Tuning a nanobody against a LysR-type helix-turn-helix protein

The surface this nanobody covers is largely helical, with leucines and a valine set among charged and polar side chains. It belongs to an HTH LysR-type domain-containing protein from Pseudomonadota. Every structure and binding outcome here comes from a computer prediction, and none from an assay.

The target sequence: MDTKWLEDFVSLAETRSFSRSAQLRHITQSAFSRRIQSLEAWAGTDLINRSSYPTTLTPAGEVLHAKALELLQSLQSIKSEMKDEHDPKSDNHPA

The starting nanobody: QVQLQESGGGLVQPGGSLRLSCAASGTNSLIGLSGWYRQAPGKERELVASIGFLGETEYAESVEGRFTISRDNVKNTLYLQMNSLKPEDTAMYYCRDNYHGSWGQGTQVTVSS

Structure prediction before any mutation:
């Protein structure tokens, strides 16, 4: 499991569109879809309802979305704390 | 669960600028997809700008190039910088945390000569 797959998944949950998320992530739609499928293989269950318009999450997908937001935010905070420990005057928060 | 409070609205002349702020309280506020919406009298609420978890932004065509959305994850605050304001920007502006489905109470922006 790769944290890039979690980022892709969060983007998909937010845009509700494979094509829009692939565009935002700067990869092809087929590559994006494969990365989502890899995350579902790791999870051992479907995370996306592919028959719905717009794209919706399965119940497992909703659990992962909540946890992914928390995990990824914590990773960003950890990076920031490591930077401040070395250079406490550095405000490195790119939007 | 999530409480949102907008500020920074007011009366401004055409061509002027305002900066809206949305302060959030509650666990994990404004960390995912968030945005600014507006509603003019007699019109439906429309998206003005959004920002995703990864920082990707989208703007309504009518405001692109004039408005800038940003977020400060340390202060749990969402911003909308509004430049080159026009009378058609007059509306009540609302902050939304899309993940929690939460709305603020709104702040009025009025652009008139």
């Amino acid at each position: 499991m790769d944290t890039k797959w979690l980022e892709d998944f969060v983007s998909l949950a937010e845009t509700r569109s494979f094509s829009r998320s692939a565009q935002l992530r700067h990869i092809t739609q087929s590559a994006f879809s494969r990365r989502i499928q890899s995350l579902e293989a790791w999870a051992g269950t479907d995370l996306i309802n592919r028959s719905s318009y717009p794209t919706t999450l399965t119940p497992a997908g909703e659990v992962l979305h909540a946890k992914a937001l928390e995990l990824l935010q914590s990773l960003q905070s950890i990076k920031s704390e490591m930077k401040d420990e070395h250079d406490p005057k550095s405000d490195n928060h790119p939007a | 669960q999530v409480q949102l409070q907008e500020s920074g609205g007011g009366l401004v002349q055409p061509g002027g600028s305002l900066r809206l702020s949305c302060a959030a309280s509650g666990t994990n506020s404004l960390i995912g997809l968030s945005g600014w919406y507006r509603q003019a009298p007699g019109k439906e609420r429309e998206l003005v700008a959004s920002i995703g978890f990864l920082g990707e932004t989208e703007y309504a065509e009518s405001v692109e190039g004039r408005f800038t959305i940003s977020r400060d994850n340390v202060k749990n605050t969402l911003y909308l910088q509004m430049n080159s304001l026009k009378p058609e920007d007059t509306a009540m502006y609302y902050c939304r945390d899309n993940y929690h489905g939460s709305w603020g109470q709104g702040t009025q922006v009025t652009v008139s000569s």

Numbering runs sequentially along each chain, with no antibody scheme. At the start, the binder's Ile31 rests on target Leu69 and Gln73, and its Phe53 on target Val10, Leu69 and Leu72. The backbones of binder Leu33 and Phe53 hydrogen-bond to target Glu14. Binder Leu54 meets target Glu7 and Arg25, while binder Tyr99 covers target His65, Ala66 and Leu69. Each round mutates the best design so far and is compared with it.

1. Is phenylalanine in place of Gly32 tolerated without loss of predicted affinity? No, the expected loss is large. This CDR1 glycine only grazes target Glu14 and Leu69, and the variant has no reliable docked position. There is probably too little room for a ring, or the loop needs glycine's flexibility.

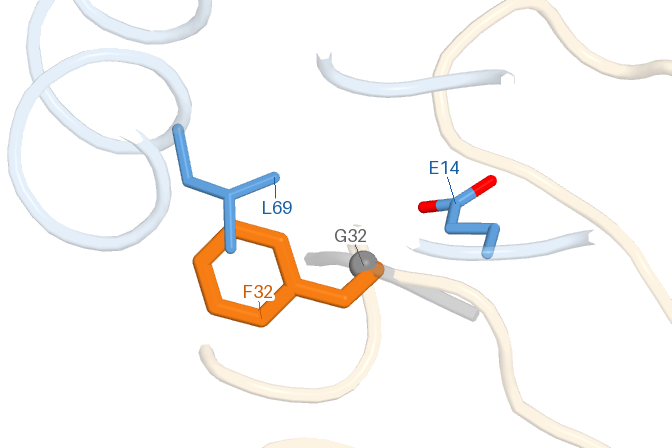
Phenylalanine in place of Gly32, overlaid on the earlier pose by target Glu14 and Leu69, with the old side chain gray, the new one orange and target residues blue. In every panel, a dashed line is a polar contact in that particular model; the text follows the consensus of the predictions, so the two can differ.

2. What word describes predicted binding with aspartate in place of Asn28, threonine in place of Leu33 and tryptophan in place of Gly52? Collapse. Originally, Asn28 skims target Glu70, Leu33 lies against target Glu14, and Gly52 in CDR2 just reaches that same glutamate. The variant cannot be placed with confidence. Charge repulsion from aspartate or crowding by tryptophan could contribute, but no single mutation can be blamed.

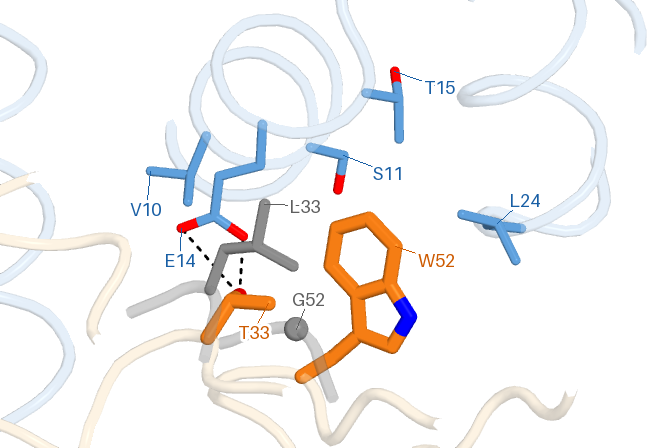
Tryptophan in place of Gly52 and threonine in place of Leu33, with target Val10, Glu14 and Leu24.

3. Is there any binding benefit from histidine in place of Gly52? Yes, a predicted benefit. Where glycine hardly made contact, histidine hydrogen-bonds to target Glu14 and packs against it and target Leu24. An unfavorable approach between binder Glu56 and target Glu14 also disappears. A modest ring that can donate a hydrogen bond seems well suited to this acidic spot, and His52 is carried forward.

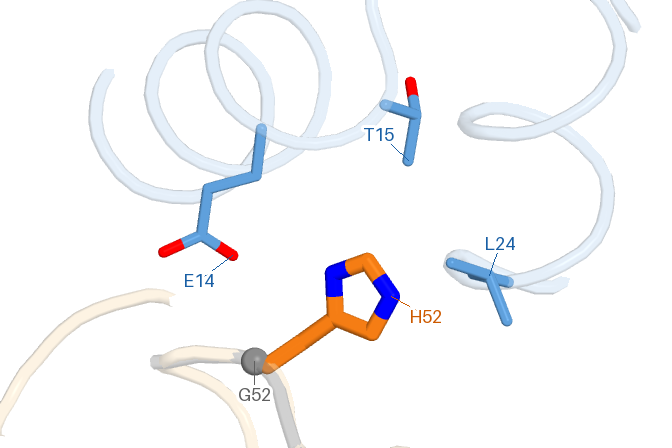
Histidine in place of Gly52, with target Glu14, Thr15 and Leu24.

4. Is lysine in place of Leu33 worth pursuing for binding? No, it is predicted to bind worse. Lysine keeps leucine's backbone hydrogen bond and packing with target Glu14, but forms no salt bridge to it. Meanwhile, binder Glu58 loses its salt bridge to target Arg20. The new charge apparently earns nothing, so Leu33 stays.

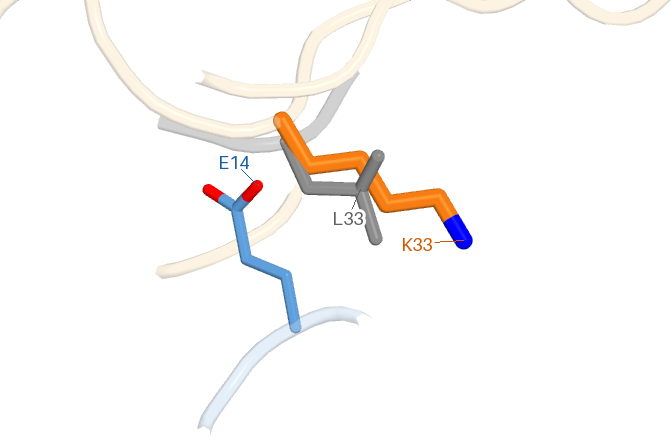
Lysine in place of Leu33, with target Glu14.

5. With leucine in place of Ile31 and lysine in place of Leu33, is the modelled binder stronger or weaker? Much weaker. Binder position 31 trades target Leu69 for Leu72 while keeping Gln73, and lysine again preserves the contacts with target Glu14. The nanobody shifts, its His52 losing the hydrogen bond to Glu14 and its Phe53 leaving Leu69. Leu31 appears to deepen the loss seen with lysine alone, despite a new salt bridge from binder Glu56 to target Arg20.

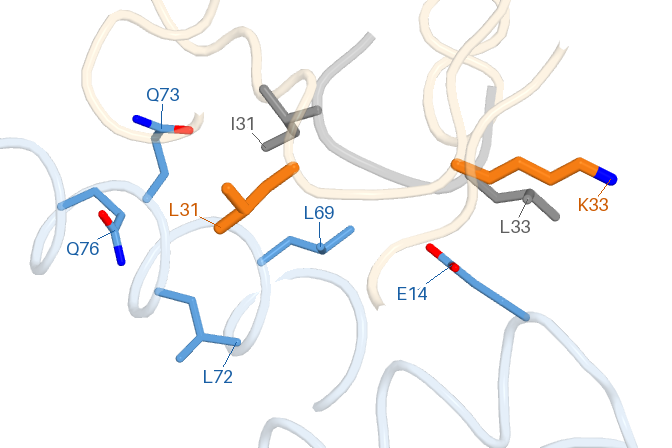
Leucine in place of Ile31 and lysine in place of Leu33, with target Glu14, Leu69, Leu72 and Gln73.

6. Does predicted affinity survive valine in place of Leu30, leucine in place of Ile31 and arginine in place of Tyr99? No, it falls sharply. Neither residue at binder position 30 holds a steady contact, and Leu31 again swaps target Leu69 for Leu72. In CDR3, arginine gains a salt bridge to target Glu62 but gives up Ala66. Binder Phe53 also slips off target Leu69, and the lost packing may outweigh the new charge pair.

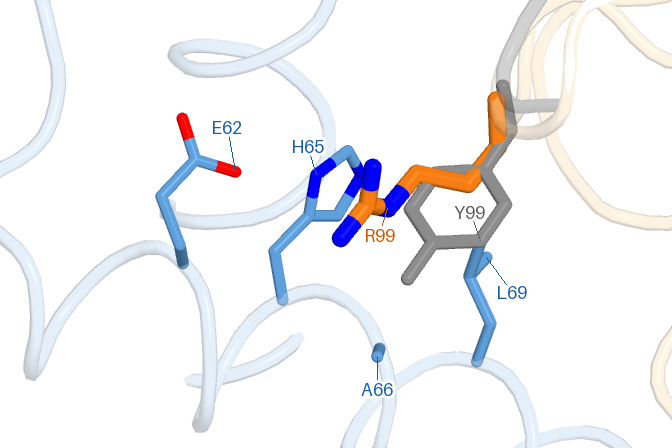
Arginine in place of Tyr99, with target Glu62, His65, Ala66 and Leu69.

7. How does modelled binding respond to glycine in place of His52 and arginine in place of Tyr99? With a steep decline. The pair removes both the histidine that bonds to target Glu14 and the tyrosine covering target His65, Ala66 and Leu69, and no dependable pose emerges. Losing the histidine is a plausible cause, though arginine's share is unknown.

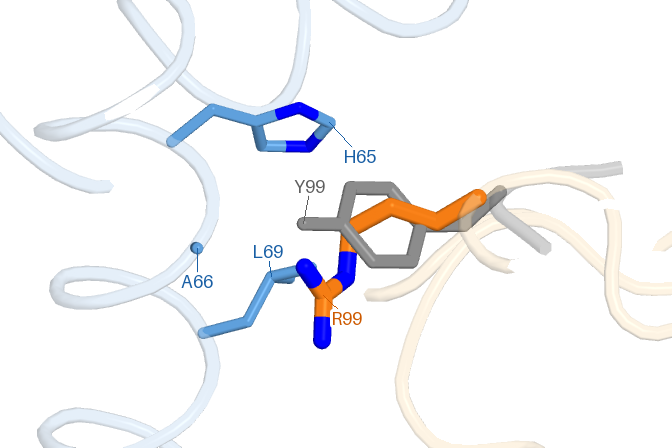
Arginine in place of Tyr99, with target His65, Ala66 and Leu69.

8. Does phenylalanine in place of Asn28 bring any predicted benefit? None, it is a liability. Asparagine brushes target Glu70, whereas the ring finds no lasting partner. The pose moves, and although binder Ser29 gains a hydrogen bond to target Gln73, binder His52 loses its bond to target Glu14 and binder Phe53 leaves target Leu69. That looks like a poor exchange.

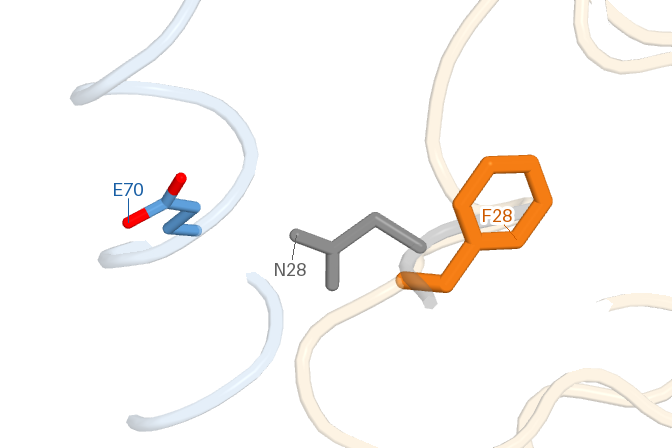
Phenylalanine in place of Asn28, with target Glu70.

9. Is it worth pursuing leucine in place of Ile31, glycine in place of His52 and arginine in place of Tyr99? No, computed binding is worse. Leu31 and Arg99 keep their predecessors' partners, but glycine forfeits the hydrogen bond to target Glu14, and binder Glu56 again sits near that like charge. The setback is smaller than in round 7, which lacks only Leu31, so leucine's effect seems to depend on context.

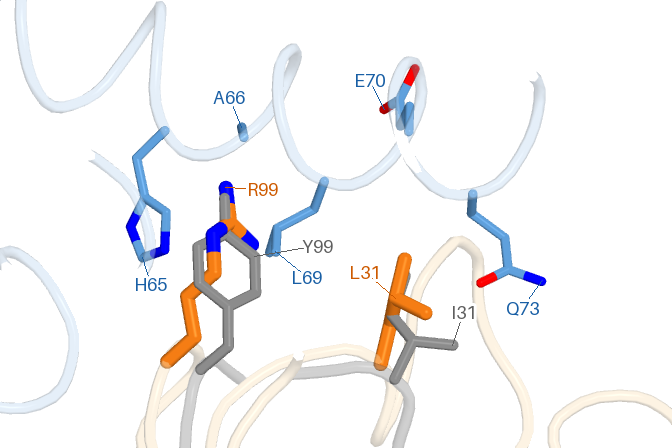
Arginine in place of Tyr99 and leucine in place of Ile31, with target His65, Ala66, Leu69 and Gln73.

10. Does valine in place of Leu30 make a stronger or a weaker predicted binder? A far weaker one, with no trustworthy pose. Leu30 has no steady hold on the target, so the contacts do not explain this. It may help shape CDR1.

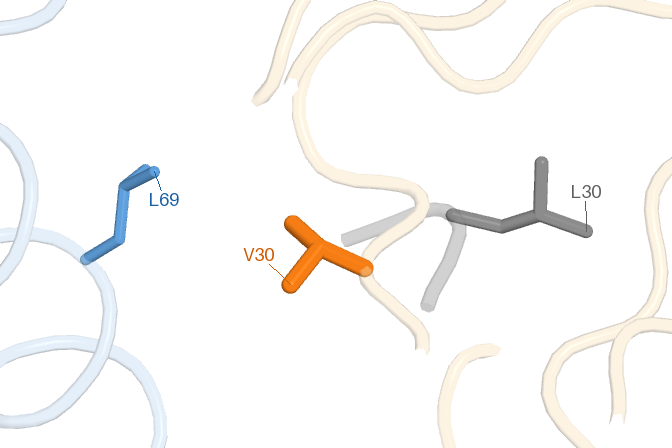
Valine in place of Leu30, overlaid on the earlier pose by target Leu69.

11. Is tyrosine in place of Leu54 tolerated without loss of expected affinity? No, a great deal is lost. This CDR2 position keeps target Arg25 but exchanges Glu7 for Ser11. Binder Asn28 gains packing on target Glu70 and a hydrogen bond to the backbone of target Ala66, to no avail. The ring may fit between Glu7 and Arg25 less well than leucine does.

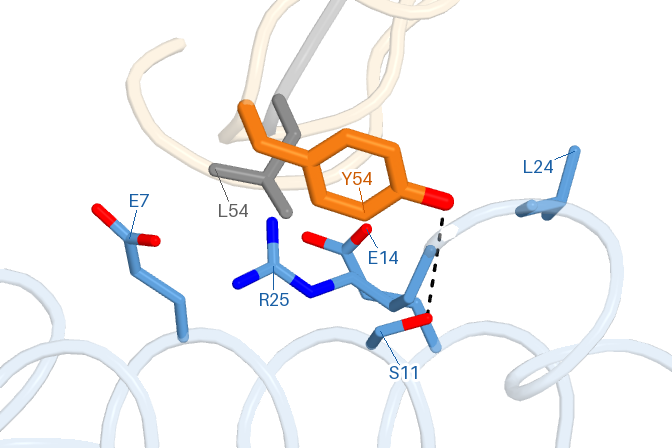
Tyrosine in place of Leu54, with target Glu7, Ser11 and Arg25.

12. What does isoleucine in place of Leu54 do to predicted binding? Decline. Isoleucine leaves target Glu7 and Arg25 for Leu24. As the nanobody repositions, its His52 loses the hydrogen bond to target Glu14 and its Phe53 comes off target Leu69. Leucine and isoleucine are isomers, so shape probably matters here beyond simple hydrophobicity.

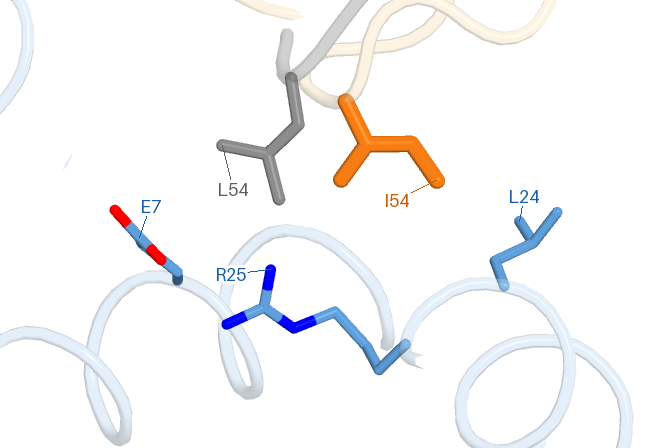
Isoleucine in place of Leu54, with target Glu7, Leu24 and Arg25.

13. Is there any benefit from valine in place of Leu30 and valine in place of Ser34? Yes, predicted binding improves. Binder position 30, previously without steady contacts, now packs against target Leu69, Glu70 and Gln73, as binder Ile31 releases Leu69 and Gln73. In the framework, binder Asn73 hydrogen-bonds to target Gln76, and binder Val74 makes a backbone hydrogen bond to target Gln73. Position 34 has no steady target contact before or after. Since Val30 alone fares badly, Val34 may act indirectly by repositioning CDR1. Both are kept.

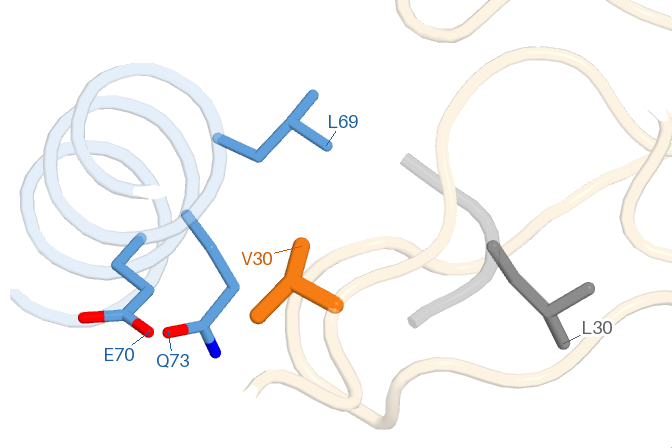
Valine in place of Leu30, with the old binder overlaid on the new pose by target Leu69, Glu70 and Gln73.

14. Is arginine in place of Tyr99 worth pursuing by itself? Yes, it is predicted to bind better. In the current design, tyrosine lies against target Ala13, Glu62 and His65 and hydrogen-bonds to Glu62. Arginine instead covers target His65, Ala66 and Leu69, with no salt bridge, suggesting that its long, flexible chain is useful for packing. Its earlier appearances all involve other mutations and a different background. Arg99 is retained.

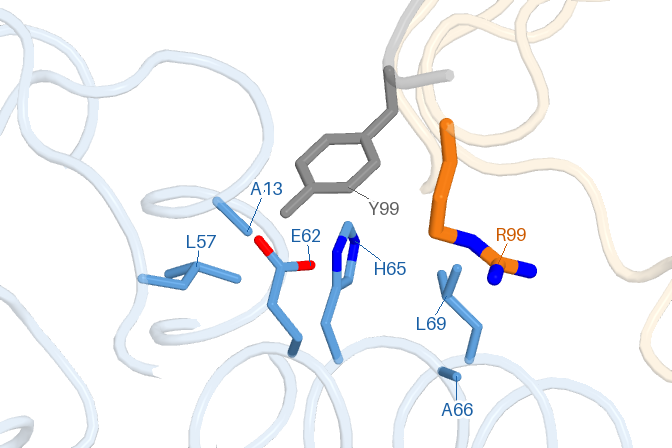
Arginine in place of Tyr99, with target Ala13, Glu62, His65, Ala66 and Leu69.

15. Is the modelled binder stronger or weaker with leucine in place of Ile31, aspartate in place of Glu56 and tyrosine in place of Asn98? Stronger. Leu31 lightly touches target Leu69, where isoleucine no longer had a steady contact. Asp56 rests on target Leu24 as glutamate did, and binder position 98 still has no stable partner. These small differences neither explain the gain nor single out a mutation, and all three go forward.

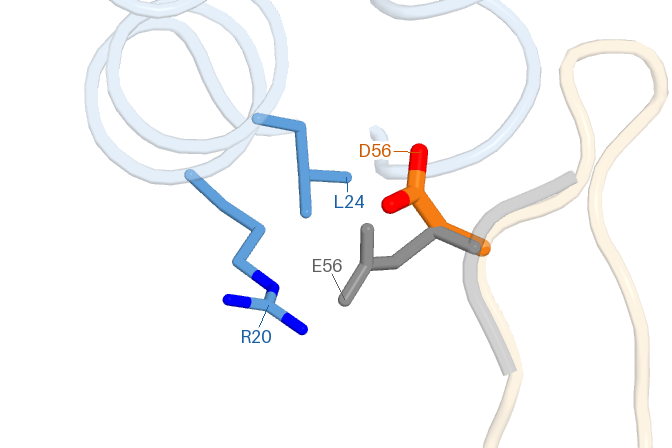
Aspartate in place of Glu56, with target Arg20 and Leu24.

16. Are tyrosine in place of Ser29, glycine in place of His52 and serine in place of His100 tolerated? No, predicted affinity drops heavily, and no convincing pose is found. Of the three original residues, only His52 steadily engages the target, bonding to Glu14 and packing on it and Thr15. Its removal is the likeliest cause, though the other mutations may contribute.

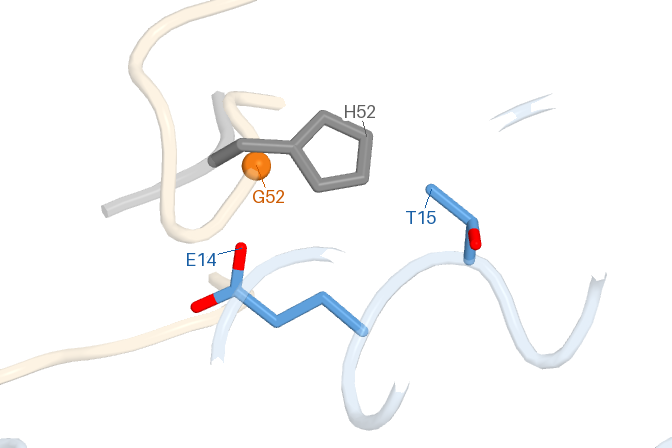
Glycine in place of His52, overlaid on the earlier pose by target Glu14 and Thr15.

The best design overall comes from round 15 and carries Val30, Leu31, Val34, His52, Asp56, Tyr98 and Arg99. Its interface is confidently modelled, and it is predicted to bind far better than the starting nanobody.

Its sequence: QVQLQESGGGLVQPGGSLRLSCAASGTNSVLGLVGWYRQAPGKERELVASIHFLGDTEYAESVEGRFTISRDNVKNTLYLQMNSLKPEDTAMYYCRDYRHGSWGQGTQVTVSS

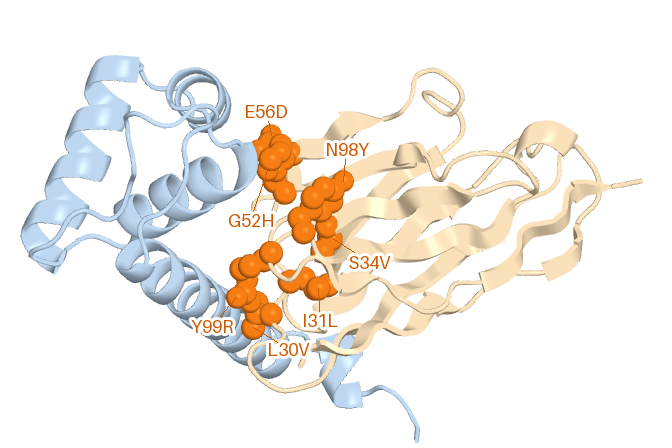
The final complex, with the target pale blue, the binder pale orange and the side chains that differ from the start as orange spheres.

So what does this target want? The predictions favor surrounding its Glu14 with hydrogen bonds, from the binder's His52 side chain and the backbones of Leu33 and Phe53. They also favor covering its Leu69 with a small hydrophobic residue at binder position 30 (valine, accompanied by Val34), an aromatic ring at 53 and arginine's long chain at 99. At the edges, binder Leu54 suits target Glu7 and Arg25, binder Asp56 rests on target Leu24, and framework Asn73 and Val74 engage target Gln73 and Gln76.

The changes to avoid in the binder, by these predictions, are phenylalanine at 28 or 32, lysine at 33, glycine at 52, tyrosine or isoleucine at 54, and Val30 without Val34. Variants that pull binder Phe53 off target Leu69 consistently fare worse, even when they gain a salt bridge elsewhere.